# Interface variants of a minibinder against a Paracoccaceae lipocalin family protein

The target was a lipocalin family protein from Paracoccaceae.

Target sequence: MYRLIALALLLSACGGAQTVPGYRKPGTDIWSNAVLEVPRLAGDWRQAADFAPPGASCAAGGLTIRPVAAGGLEVSGRLCLGGQARAISGQLAASGPGRFRPSGPGFAGADAEWWVLWADTGYRSLVIGTPSGAFGFALDREGALPADRRAAAREILDWNGYDVTRAVFVD

Starting binder sequence: SEEEHEKFRFLFFETAITFLILNKLDSKKRKKLKKIFDKYIKKFKKLDKDDIEAMKKLLKEFIEEISQI

This is the structural model for those sequences.
Amino acid sequence: MYRLIALALLLSACGGAQTVPGYRKPGTDIWSNAVLEVPRLAGDWRQAADFAPPGASCAAGGLTIRPVAAGGLEVSGRLCLGGQARAISGQLAASGPGRFRPSGPGFAGADAEWWVLWADTGYRSLVIGTPSGAFGFALDREGALPADRRAAAREILDWNGYDVTRAVFVD
Amino acid sequence: SEEEHEKFRFLFFETAITFLILNKLDSKKRKKLKKIFDKYIKKFKKLDKDDIEAMKKLLKEFIEEISQI
Repeated sequence: MYRLIALALLLSACGGAQTVPGYRKPGTDIWSNAVLEVPRLAGDWRQAADFAPPGASCAAGGLTIRPVAAGGLEVSGRLCLGGQARAISGQLAASGPGRFRPSGPGFAGADAEWWVLWADTGYRSLVIGTPSGAFGFALDREGALPADRRAAAREILDWNGYDVTRAVFVD
Repeated sequence: SEEEHEKFRFLFFETAITFLILNKLDSKKRKKLKKIFDKYIKKFKKLDKDDIEAMKKLLKEFIEEISQI
């Protein structure tokens, strides 16, 4: 009896890992911003992009970010993730250069390591992804990315293996 | 070290993106840049993570090659 239960549990775990492809091409490289200045993430951000299925409708959100001890972040707000509105609230622990891991609940739709892929020179715009490609988004201090930032964001996402044809930018 | 290896890896990426933006590369030149970048990242991954001079040398070679685009 216990041997059959253990085998069934192992098969279920394997099956669950294979159910949902993300927005990134599997097996491609991804890079975090290894020189990110975490204190410069502080303040209010508007959401400037999401990755979503065709026809999804979700009013762009925003986050307030507060850097905390040990290089972590406290975040709160609302994001469109996969075209669905998600309340975001909680802490992210520093997990590597430019990488942050949710340390508790409050991250439905983004409950994986957040990699800051890029921050522009002025820390006006951010591009955030995750290795699995389960989510990806952009933030901007003023809302829509300026034309040059939008072009840069598309290249950054593409070079990190994201399918930019599935990106939805705020206009 | 692992930390230094990650910083150099990002420097290759940042150098490529900065070059692309500043020179306003067209579609053909962007593809050429990406091909050169991928070539150098493959070489970079083979370097000893403690061999900082090899990392610097490879980055200099990368910059020289992309400057010919």

All structures and binding effects described here were computed predictions, not laboratory measurements.

## 1. F37V

F37V, in binder helix 2, was expected to hurt binding, so the starting design remained the running best. F37 had lain against target W31 and W159, whereas valine reached only W159. Binder L33 and K34 also lost contact with W159, suggesting that the large ring supported a wider hydrophobic cluster.

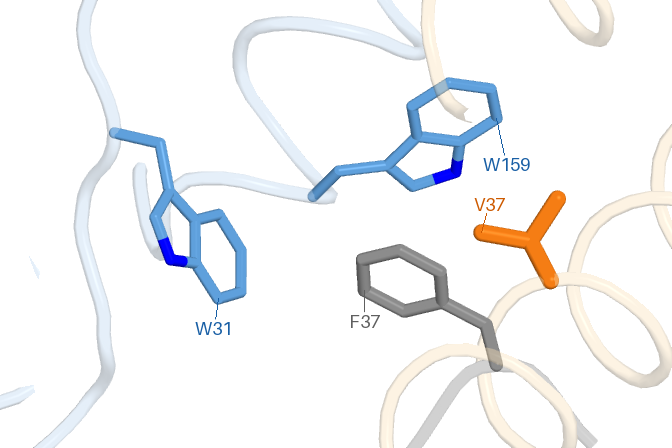
F37V beside target W31 and W159, with the old side chain in gray, the new one in orange and target residues in blue. Each close-up shows one of several predicted models, with close polar atoms joined by dashes; the text goes by what most predictions agree on, which may be fewer bonds.

## 2. R9W

The helix 1 edit R9W was expected to hurt and was not kept. Tryptophan preserved the contact with target W31, added one with target D29 and removed a positive charge close to target R99. These apparently favorable changes did not explain the outcome.

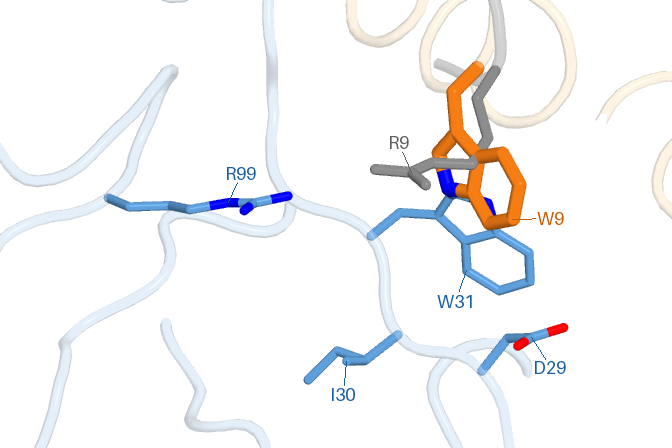
R9W with target D29, I30, W31 and R99.

## 3. I17L

I17L, also in helix 1, was expected to hurt binding and was set aside. Leucine still met target I156 and additionally touched target E155. With no contact lost, the cause was unclear, although the β-branched shape of isoleucine may have fitted better.

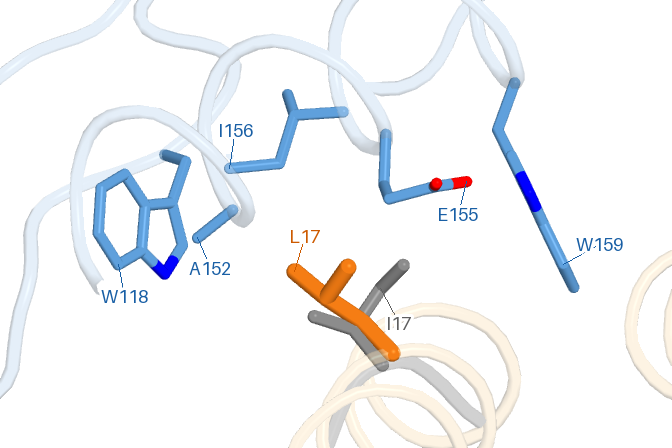
I17L among target W118, A152, E155, I156 and W159.

## 4. R30M

In helix 2, R30M was expected to hurt, leaving the running best unchanged. R30 had rested against target E155 and formed a salt bridge with it. Methionine retained only the packing, which suggested that the positive charge mattered.

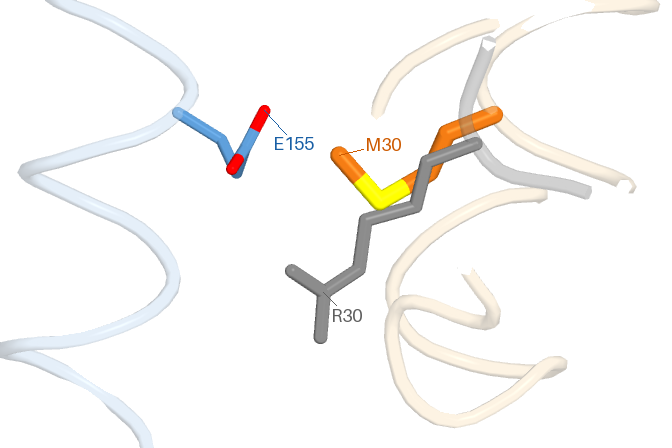
R30M next to target E155.

## 5. K7M

K7M, in helix 1, was expected to help binding and became the running best. Lysine had contacted target V35, while methionine only grazed target A34. Nearby, binder R9 gained backbone-mediated hydrogen bonds with target I30 and W31, and binder F10 reached target A34. The benefit may therefore have been indirect, arising from better seating of these neighbors.

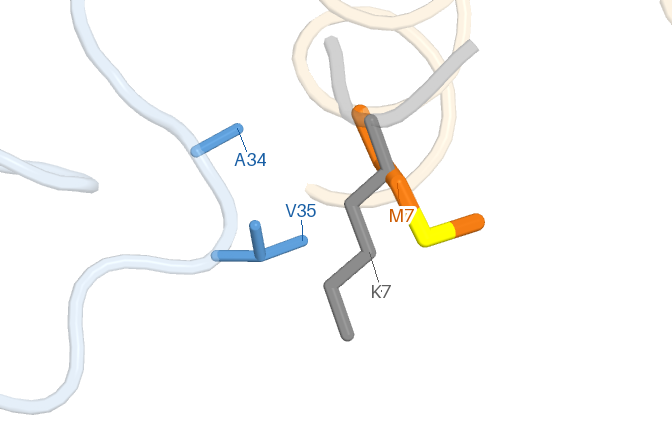
K7M near target A34 and V35.

## 6. I41Y

Added to K7M, the helix 2 edit I41Y was expected to help and was carried forward. Isoleucine had touched target W31, and tyrosine spanned both W31 and target D29. Broader coverage of this loop by the aromatic ring plausibly outweighed the loss of the salt bridge between binder K45 and target D29.

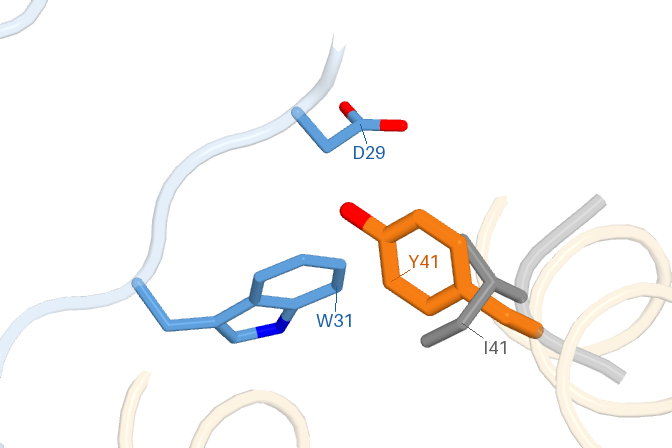
I41Y with target D29 and W31.

## 7. M7V

M7V was expected to make little difference, and K7M+I41Y stayed the running best. In that design M7 lay against target V35, whereas valine only brushed target A34 and V35. Close packing at this position thus seemed to contribute little.

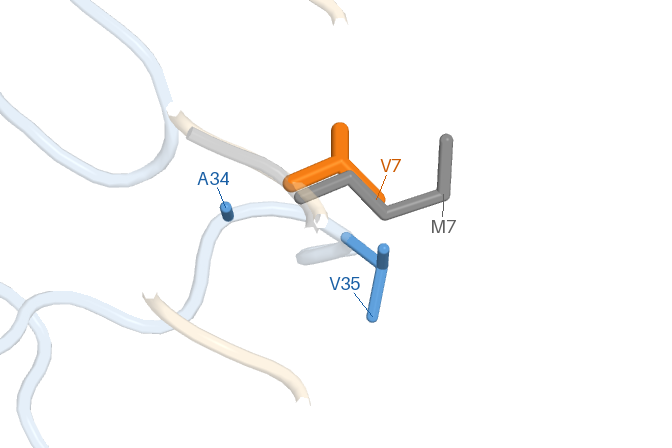
M7V alongside target A34 and V35.

## 8. F10E

F10E, in helix 1, was expected to hurt binding and was dropped. Phenylalanine had covered the target loop from S32 to V35. Glutamate gave up target N33 and V35 but touched W31, hydrogen-bonded to the S32 backbone and formed a salt bridge with target R99. These gains probably did not repay the cost of removing the ring and partly burying a charge.

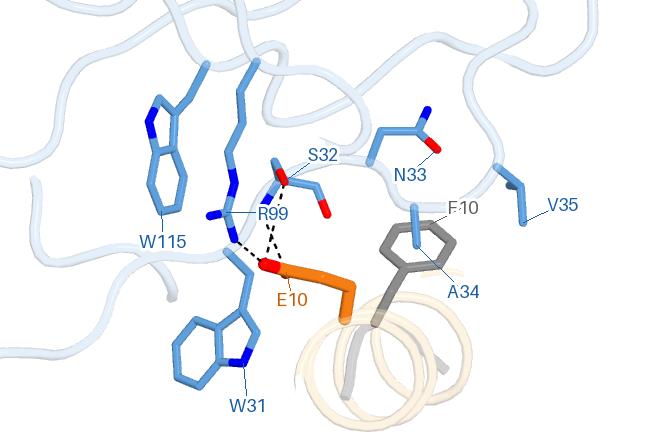
F10E with the target loop W31 to V35 and target R99 and W115.

## 9. R30P

R30P was expected to hurt severely and was not retained. In the running best, arginine formed salt bridges with target E155 and D158, while proline made no consistent contact. Proline lacks a backbone amide hydrogen and may also have disturbed helix 2, which would account for a heavier penalty than with methionine.

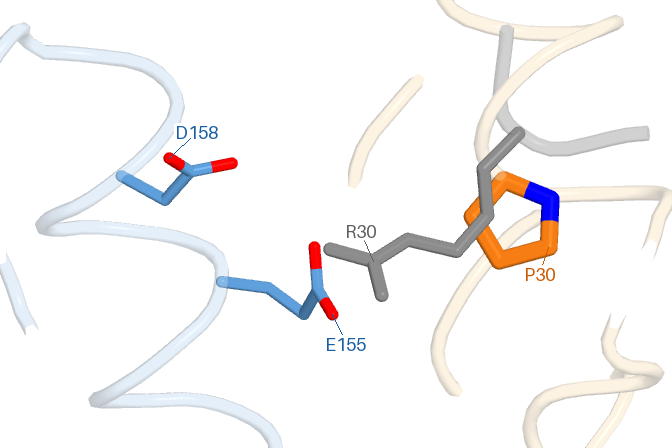
R30P opposite target E155 and D158.

## 10. L20Y

The helix 1 edit L20Y was expected to hurt binding greatly and was rejected. Like leucine, tyrosine lay against target E155, and it added a hydrogen bond to that residue. The contacts did not account for the penalty, though the ring may have been too bulky for the site.

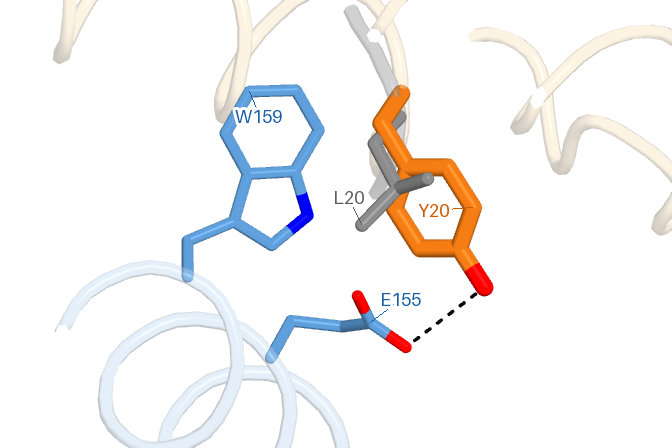
L20Y beside target E155 and W159.

## 11. L20E

L20E was expected to hurt severely, so leucine stayed. The variant could not be placed reliably on the target, leaving its contacts uncertain. Because L20 had adjoined target E155, repulsion between carboxylates and loss of hydrophobic surface were plausible causes.

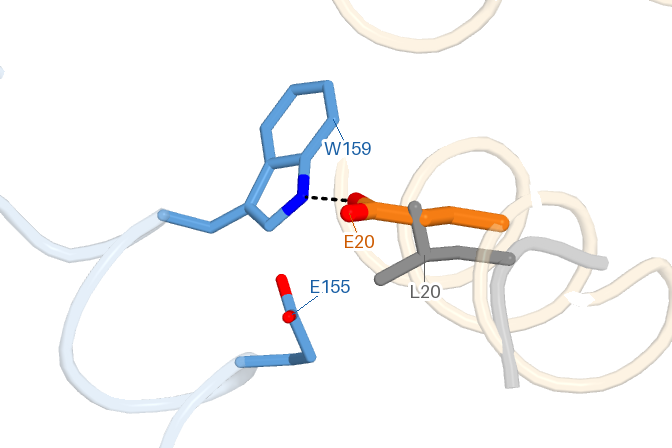
L20E with target E155 and W159.

## 12. R30K

R30K was expected to help, and it joined K7M+I41Y in the running best. Lysine preserved the salt bridges that arginine had made with target E155 and D158, consistent with a preference for positive charge opposite this acidic patch. The unchanged contacts did not reveal why lysine was favored.

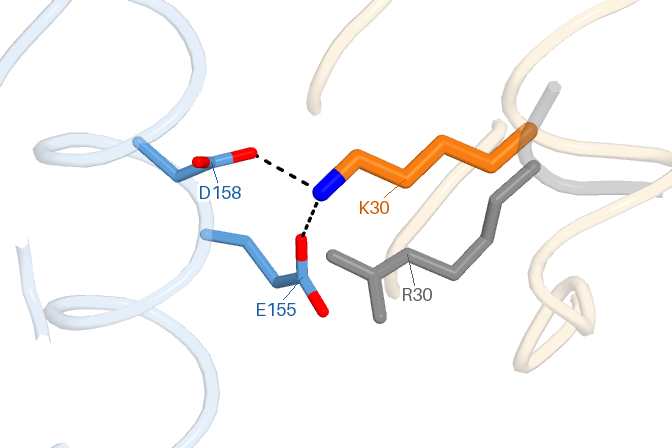
R30K opposite target E155 and D158.

## 13. F13K

In the middle of helix 1, F13K was expected to hurt binding greatly and was discarded. F13 had engaged target W31 and W159, but lysine reached only W31. A flexible, charged side chain was probably a poor substitute for a ring between these tryptophans.

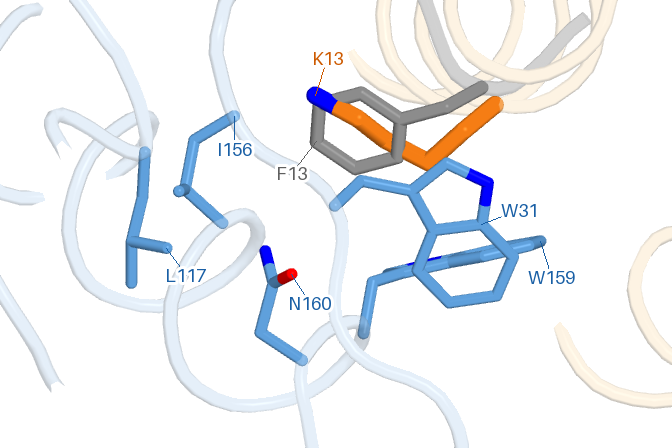
F13K among target W31, L117, I156, W159 and N160.

## 14. F13W

F13W was expected to hurt severely, and the running best stood. Tryptophan kept the contacts with target W31 and W159 and extended to N160. However, binder F10 lost target S32, and binder I17 and I21 lost target E155. The larger ring may have displaced its neighbors, implying that size mattered as well as aromatic character.

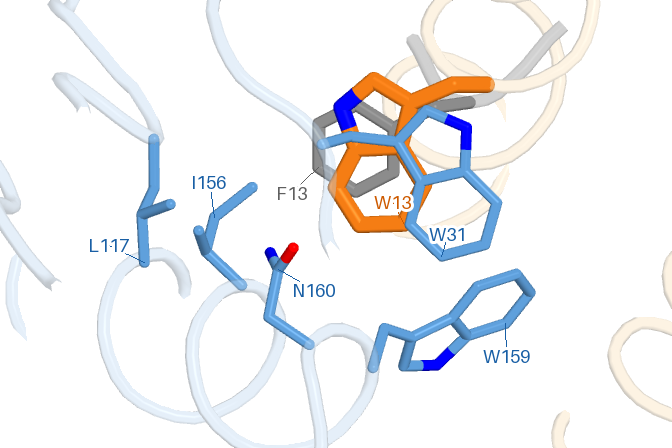
F13W among target W31, L117, I156, W159 and N160.

## 15. I21R

I21R, late in helix 1, was expected to hurt and was not adopted. Isoleucine had contacted target A152 and E155, whereas arginine met only A152 and formed no salt bridge. Binder K30 also lost its pairing with target D158. A compact hydrophobic residue seemed better suited here, despite the nearby acids.

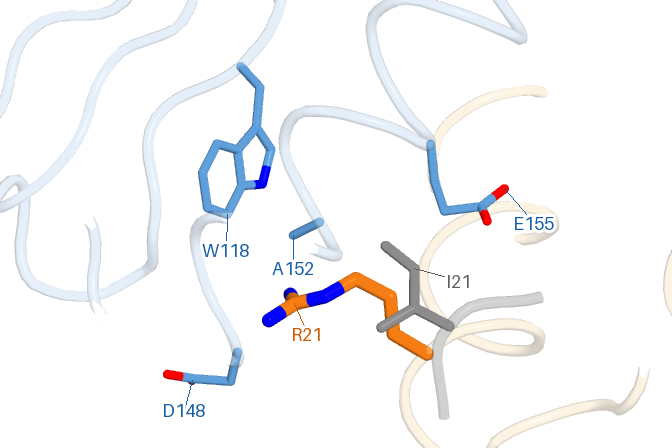
I21R with target W118, D148, A152 and E155.

## 16. E6I

Early in helix 1, E6I was expected to hurt binding greatly and was not kept. Isoleucine maintained the contact with target P97 but could not replace the salt bridge to target R99, the likeliest source of the penalty. The bridge between binder K30 and target D158 also disappeared, although binder K45 paired again with target D29.

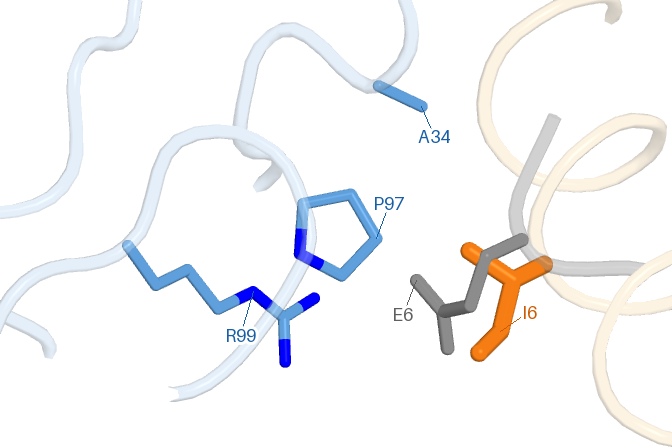
E6I near target A34, P97 and R99.

## Overall best design and target preferences

The overall best design was K7M+R30K+I41Y. Together, these edits were expected to help binding greatly relative to the start, and the interface was predicted with confidence.

Final binder sequence: SEEEHEMFRFLFFETAITFLILNKLDSKKKKKLKKIFDKYYKKFKKLDKDDIEAMKKLLKEFIEEISQI

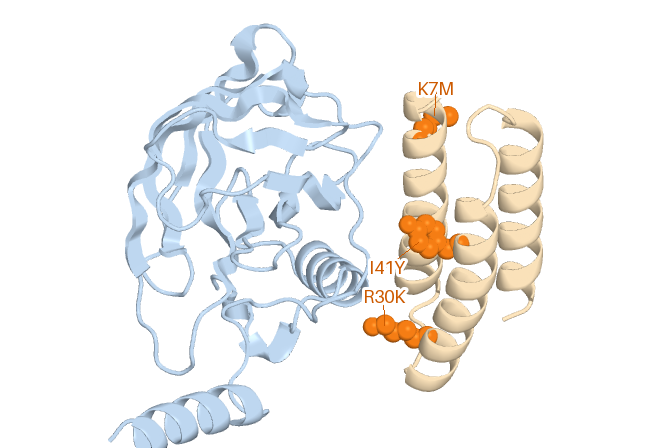
The final complex, with the target in pale blue, the binder in pale orange and the side chains from K7M+R30K+I41Y as orange spheres.

The predictions favored a hydrophobic center around target W31 and W159. Binder F13 and F37 each touched both tryptophans, A16, L33 and K34 lined W159, and Y41 covered W31 and D29. Phenylalanine was preferred at binder position 10, against the target loop from S32 to V35, while aliphatic I17, L20 and I21 suited the target helix from A152 to W159. Binder position 9 fared better with arginine than tryptophan, and position 7 favored methionine over lysine, with valine about as good as methionine.

Around this center, the predictions favored complementary charges: binder E6 opposite target R99, and a cation at binder position 30, preferably lysine, opposite target E155 and D158. They disfavored removing either charge, especially with proline at position 30, as well as shrinking F37, enlarging F13 or L20, and placing charged side chains at binder positions 10, 13, 20 or 21.